# Changing a minibinder against 5-formyltetrahydrofolate cyclo-ligase

The target is 5-formyltetrahydrofolate cyclo-ligase from Bacillales: MNKAALRARMKIRLQQMSEAEFRKETAEIQELFLQSDSWKNSRTIGLTISQNREADTKRLIEEAWRQGKGVAVPKCYPADRSMEFRLLTSYGQLETVYSGLKEPVISETLPAGKSSIDVMAVPGICFDPRGYRIGYGGGYYDRYLSDFKGETVSLAFSFQILPLIPAERYDVPVRRIITENEVLQCRE

The starting binder has 65 residues: MRLADLLEARKAKRIKKFWARRYQRAYDRYLDSGSKKDSRSWKFYQRKYIEALRAYRAARRRARR

The target site has a hydrophobic patch around Phe159, Leu162 and Pro163, exposed backbone groups, and charged residues including Arg9, Arg13, Glu21 and Glu182. Two binder helices face it.

All structures and binding effects here are computed, not measured, and may be mistaken. Each candidate changes binder residues in the baseline, the best design so far.

## 1. Positions 32 and 46

Asp32 forms a salt bridge with target Arg9; Gln46 hydrogen-bonds to the target backbone at Ser158 and Ile161. Is changing aspartate 32 to glutamate and glutamine 46 to arginine favourable or unfavourable for binding?

Prediction: Unfavourable. No reliable placement emerges, so the new contacts are unknown. Either longer side chain may disturb a polar contact.

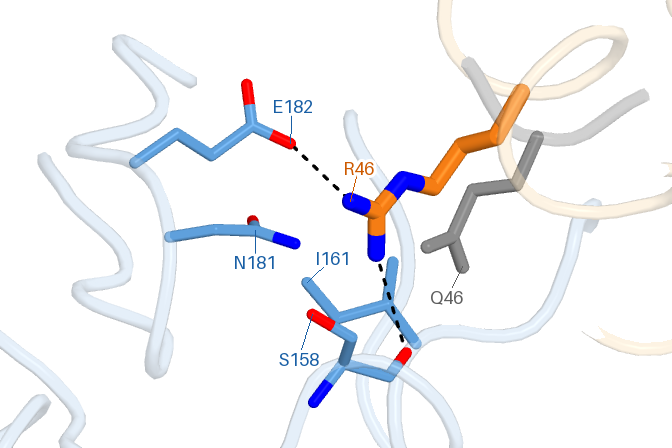
Glutamine 46 to arginine beside target Ser158 and Ile161, with the old side chain gray, the new orange and target residues blue. Throughout, dashed lines are the polar contacts of just the one model drawn; the text counts only contacts that most of the models share.

## 2. Positions 36 and 49

Lys36 pairs with target Glu21; Tyr49 rests on target Pro129. How does changing lysine 36 to leucine and tyrosine 49 to glutamine affect recognition?

Prediction: Recognition suffers. The binder's position is uncertain; losing the charge, the ring or both could be responsible.

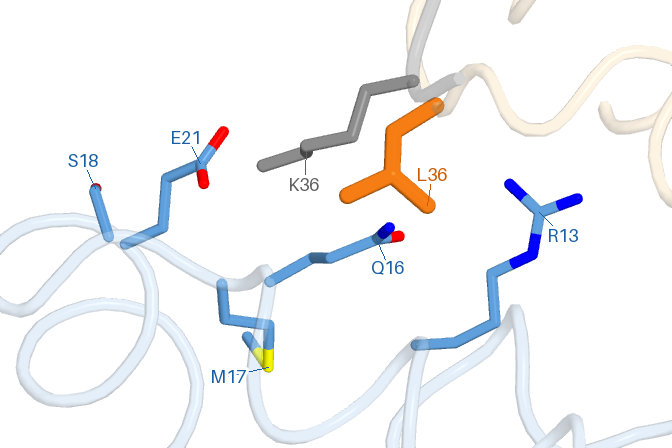
Lysine 36 to leucine near target Gln16 and Glu21.

## 3. Positions 36 and 46

Lys36 and Gln46 still hold target Glu21 and the target backbone, respectively. Should changing lysine 36 to arginine and glutamine 46 to threonine be avoided?

Prediction: Yes, binding drops sharply, and no dependable complex is modelled. Arginine preserves the charge, so threonine's shorter reach is a plausible, unproven cause.

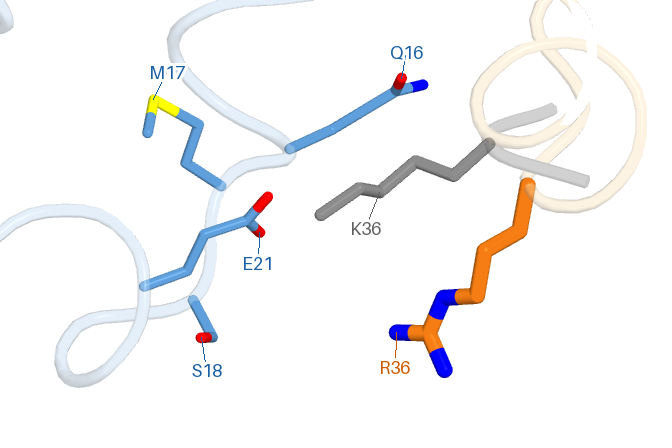
Lysine 36 to arginine near target Glu21.

## 4. Positions 31 and 54

Leu31 touches target Arg9; Arg54 pairs with target Glu182. Does changing leucine 31 to phenylalanine and arginine 54 to asparagine give the target a stronger partner?

Prediction: No, an equivalent one, so the baseline stays. Phe31 spreads across target Arg9, Met10 and Arg13, while Asn54 makes no lasting contact. Gain and loss may cancel.

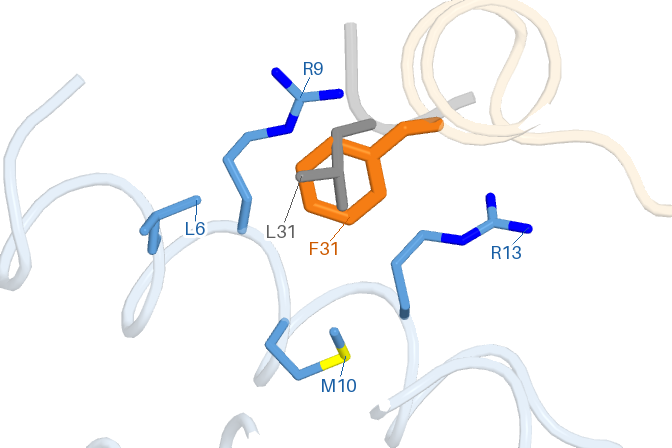
Leucine 31 to phenylalanine beside target Arg9, Met10 and Arg13.

## 5. Positions 27 and 60

Tyr27 lies against target Leu162 and Pro163 and hydrogen-bonds to the Phe159 backbone; Arg60 has no regular partner. Would changing tyrosine 27 to asparagine and arginine 60 to lysine make the complex more or less stable?

Prediction: Less stable, with no trustworthy arrangement. Small, polar asparagine probably covers the hydrophobic patch poorly.

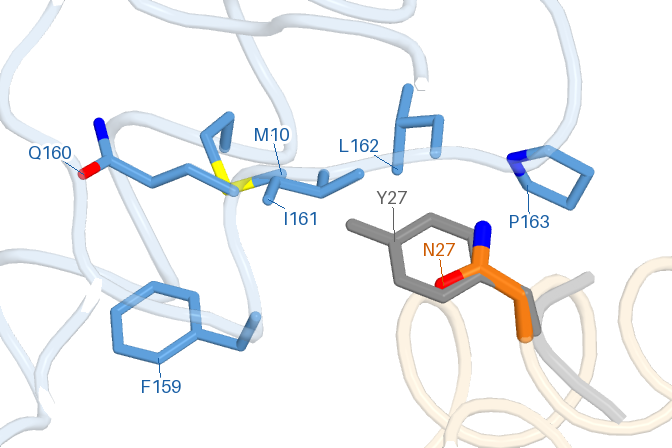
Tyrosine 27 to asparagine near target Phe159, Leu162 and Pro163.

## 6. Positions 23 and 42

Tyr23 hydrogen-bonds to the backbone of target Ile161 and touches Leu162 and Pro163; Trp42 covers target Ser158 and Phe159. Is changing tyrosine 23 to phenylalanine and tryptophan 42 to tyrosine harmful or helpful?

Prediction: Harmful. The binder cannot be placed reliably. Removing the Tyr23 hydroxyl may cost a backbone anchor, though neither change is tested alone.

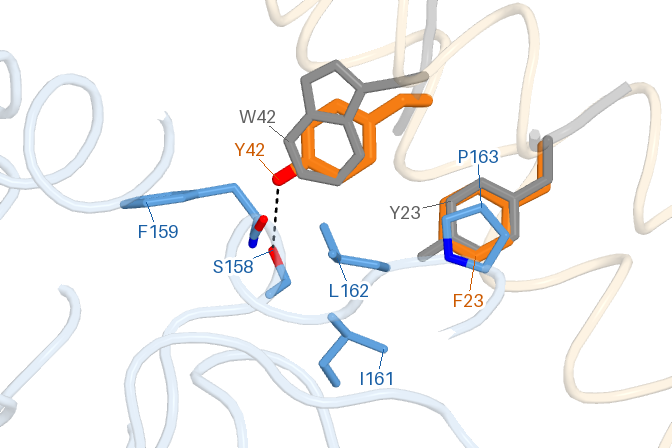
Tyrosine 23 to phenylalanine and tryptophan 42 to tyrosine near target Ser158, Phe159 and Ile161.

## 7. Positions 27 and 39

Tyr27 sits on the target's hydrophobic patch; Ser39, in the second helix, has no lasting contact. Is changing tyrosine 27 to leucine and serine 39 to lysine favourable or unfavourable?

Prediction: Favourable, and both changes enter the baseline. Leu27 nestles against target Phe159 and Leu162, Lys39 bridges to target Glu21 and Glu25, and binder Asp28 engages target Arg9. Nonpolar packing and new charge pairs apparently outweigh the loss of several hydrogen bonds and binder Lys36's salt bridge.

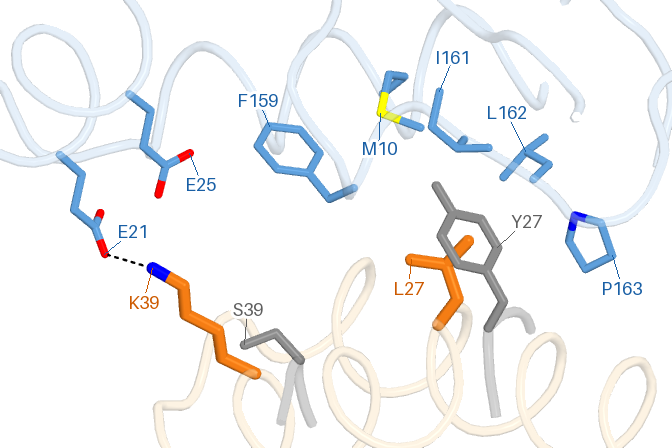
Tyrosine 27 to leucine and serine 39 to lysine with target Glu21, Glu25, Phe159 and Leu162.

## 8. Positions 28 and 46

Asp28 pairs with target Arg9; Gln46 bonds to the backbone of target Ser158. What does changing aspartate 28 to tyrosine and glutamine 46 to serine do to recognition?

Prediction: Recognition suffers. Tyr28 touches target Met1, Leu6 and Arg9, but the salt bridge goes and Ser46 disengages. The added packing seemingly cannot replace those polar links.

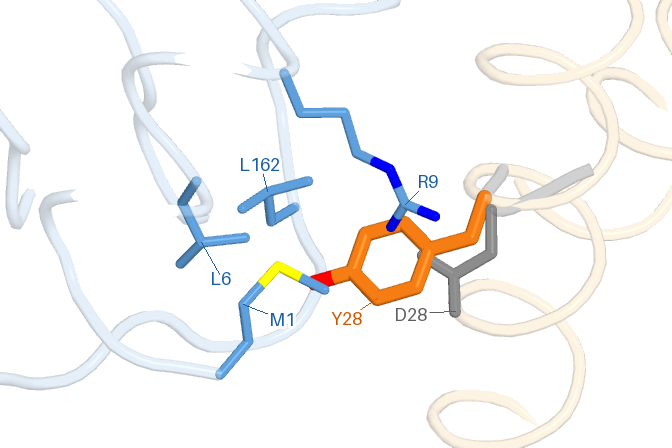
Aspartate 28 to tyrosine beside target Met1, Leu6 and Arg9.

## 9. Positions 16 and 51

Neither Lys16, in the first helix, nor Glu51, in the second, consistently touches the target. Should changing lysine 16 to glutamate and glutamate 51 to arginine be avoided?

Prediction: No, it boosts binding, and both changes are kept. Neither new residue engages the target, so contacts do not explain the gain. Altered charge distribution might contribute.

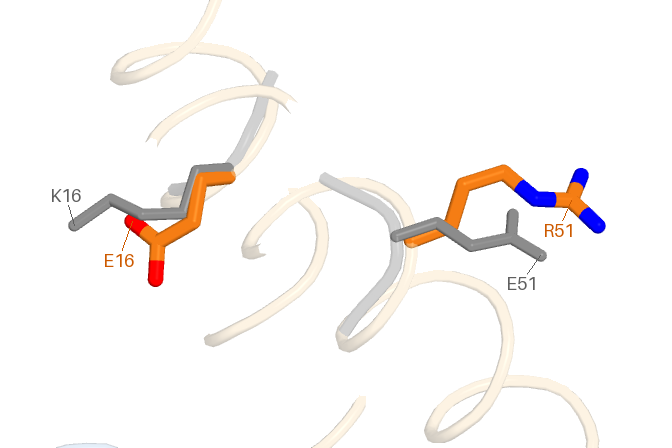
Lysine 16 to glutamate and glutamate 51 to arginine, with no target residue close enough to draw.

## 10. Positions 30 and 42

Tyr30 leans on target Arg13 and Phe159, Trp42 on target Ser158 and Phe159. Does changing tyrosine 30 to phenylalanine and tryptophan 42 to tyrosine make a stronger partner than the baseline?

Prediction: Yes, a far stronger one, which becomes the baseline. Both rings retain their packing partners, Tyr42 adds hydrogen bonds to target Ser158 and the Phe159 backbone, and binder Lys43 pairs with target Glu25 and Glu180. The new hydroxyl plausibly helps, but Tyr42 also appears in candidate 6, so the accompanying changes seem to matter.

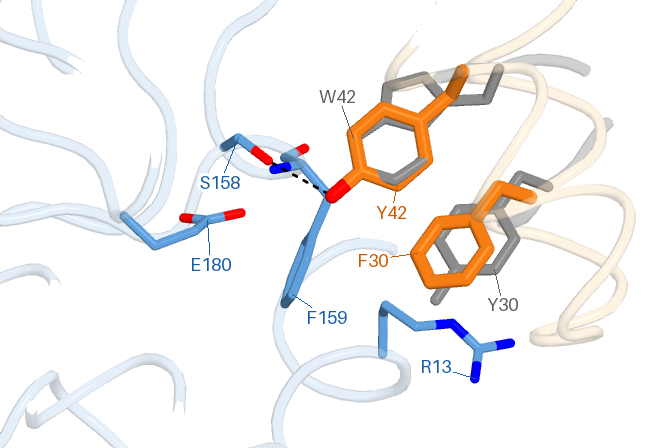
Tyrosine 30 to phenylalanine and tryptophan 42 to tyrosine with target Arg13, Ser158 and Phe159.

## 11. Positions 34 and 53

Gly34, in the binder's loop, grazes target Arg13; Leu53 meets target Pro129. Would changing glycine 34 to glutamate and leucine 53 to tryptophan leave the complex more or less stable?

Prediction: Much less stable. Glu34 reaches target Arg13 and Gln16, and Trp53 target Pro129 and Arg130, but binder Arg54 and Arg57 each lose a bond to the target backbone. The loop may need glycine's flexibility, or tryptophan may displace the helix.

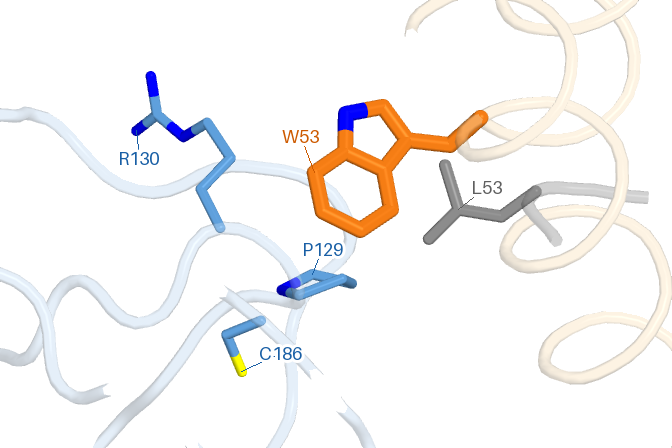
Leucine 53 to tryptophan beside target Pro129 and Arg130.

## 12. Positions 34 and 49

Gly34 skims target Arg13; Tyr49 contacts target Pro129 and Pro163. Is changing glycine 34 to serine and tyrosine 49 to arginine harmful or helpful?

Prediction: Very harmful. Ser34 hydrogen-bonds to target Arg13 and Gln16; Arg49 bonds to the backbone of target Pro163 but leaves Pro129. Extra hydrogen bonds apparently cannot repay the loss of glycine, the ring or both.

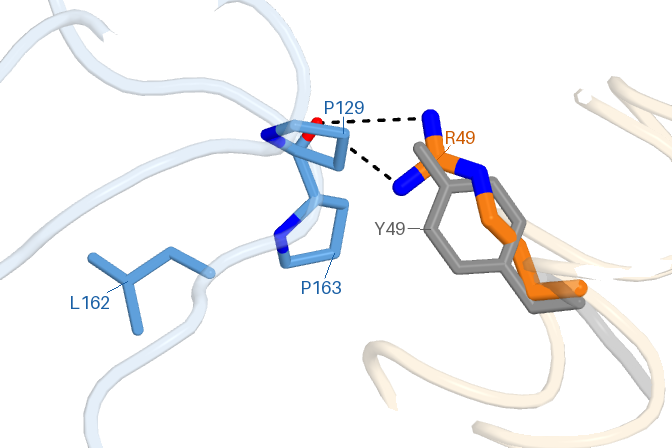
Tyrosine 49 to arginine near target Pro129 and Pro163.

## 13. Positions 31 and 49

Leu31 now touches target Arg9, Met10, Arg13 and Phe159; Tyr49 spans the two target prolines. Is changing leucine 31 to arginine and tyrosine 49 to glutamine favourable or unfavourable?

Prediction: Strongly unfavourable, without a convincing bound structure. Arg31 may repel the target's arginines, while glutamine offers the prolines little nonpolar surface.

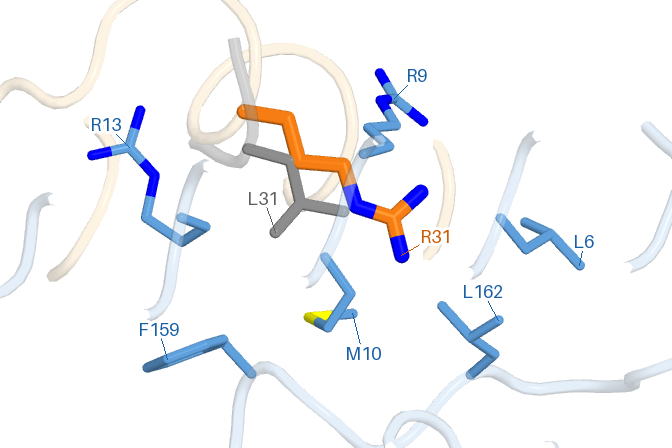
Leucine 31 to arginine, overlaid on the baseline's pose, near target Arg9, Met10, Arg13 and Phe159.

## 14. Positions 30 and 42

Phe30 lies on target Arg13 and Phe159; Tyr42 hydrogen-bonds to target Ser158 and Phe159. How does recognition respond to changing phenylalanine 30 to lysine and tyrosine 42 to phenylalanine?

Prediction: It suffers greatly, and the contacts are unresolved. Placing a positive charge near target Arg13 or removing the bonding hydroxyl could each explain this.

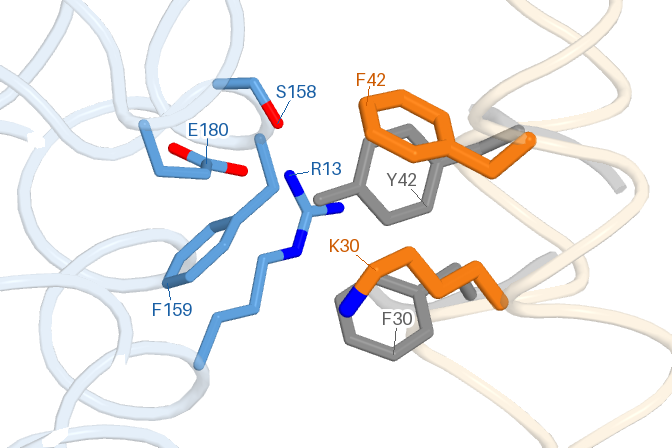
Phenylalanine 30 to lysine and tyrosine 42 to phenylalanine near target Arg13, Ser158 and Phe159.

## 15. Positions 50 and 57

Ile50 touches target Glu182 and Leu184; Arg57 bonds to the target backbone at Pro129 and Gln185. Should changing isoleucine 50 to phenylalanine and arginine 57 to valine be avoided?

Prediction: Not necessarily; it is neutral, and the baseline stands. Phe50 additionally reaches target Ile161, perhaps offsetting the contacts Val57 gives up.

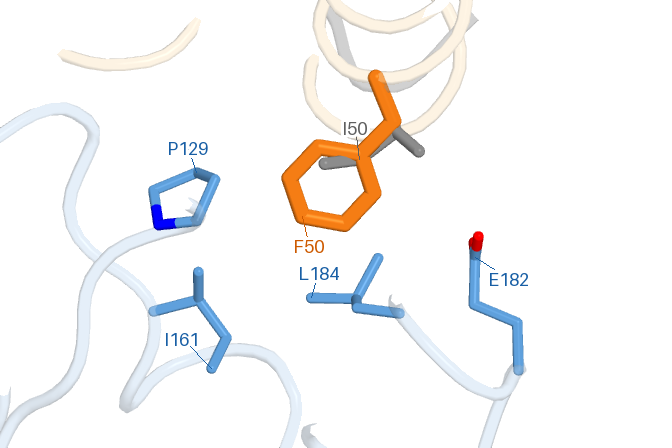
Isoleucine 50 to phenylalanine beside target Ile161, Glu182 and Leu184.

## 16. Positions 30 and 32

Phe30 covers target Arg13 and Phe159; Asp32 pairs with target Arg9. Does changing phenylalanine 30 to leucine and aspartate 32 to threonine give the target a stronger partner?

Prediction: No, a far weaker one, with uncertain placement. Position 30 may need a flat ring, although branched threonine could also strain the helix.

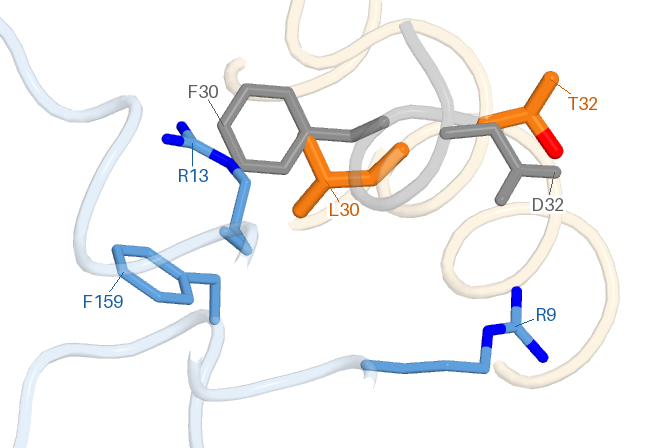
Phenylalanine 30 to leucine and aspartate 32 to threonine near target Arg9, Arg13 and Phe159.

## 17. Positions 32 and 54

Asp32 bridges to target Arg9; Arg54 holds target Glu182 and the Val183 backbone. Would changing aspartate 32 to serine and arginine 54 to valine make the complex more or less stable?

Prediction: About equally stable, and neither change is kept. Ser32 hydrogen-bonds to target Arg9 and Val54 loses contact, suggesting that neither salt bridge is essential.

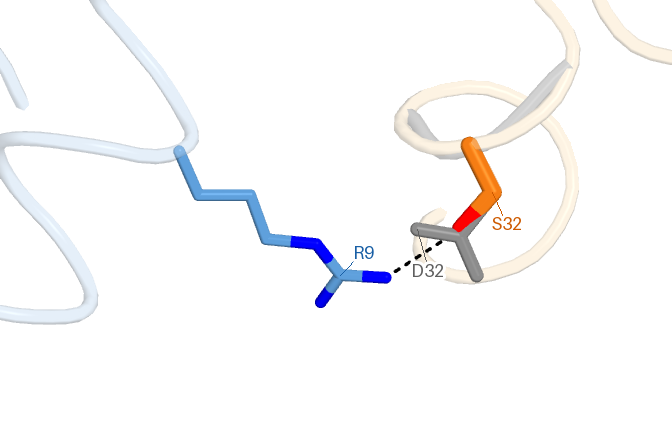
Aspartate 32 to serine beside target Arg9.

## What the target wants

The best design is candidate 10, predicted to bind far better than the start. It carries forward Glu16, Leu27, Phe30, Lys39, Tyr42 and Arg51: MRLADLLEARKAKRIEKFWARRYQRALDRFLDSGSKKDKRSYKFYQRKYIRALRAYRAARRRARR

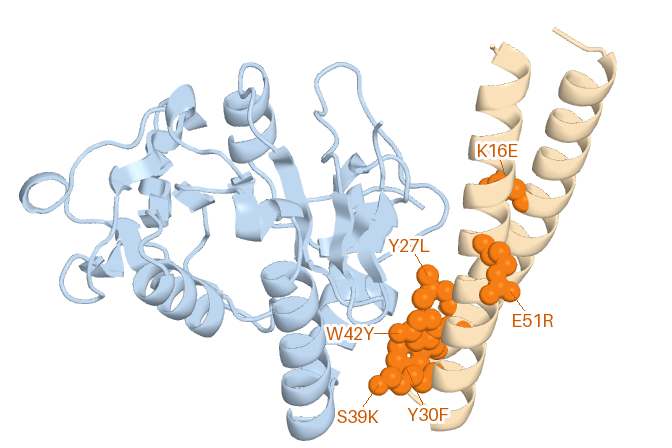
The final complex, with the target pale blue, the binder pale orange and side chains that differ from the start as orange spheres.

Because changes come in pairs, individual preferences are inferences. Around target Phe159, the predictions favour nonpolar binder residues Leu27, Phe30 and Leu31, with Tyr23, Tyr42 and Gln46 hydrogen-bonding to the target backbone. They also favour binder Tyr49 across the target's prolines, Lys39 and Lys43 facing its glutamates, and Asp28 facing its Arg9. Binder Glu16 and Arg51 are favoured together despite lacking direct contacts, while positions 50, 54 and 57 appear more tolerant.

The predictions argue against positive charge at binder positions 30 and 31, replacing Gln46 or Tyr49, and giving up Gly34 in the loop, even where a replacement adds contacts.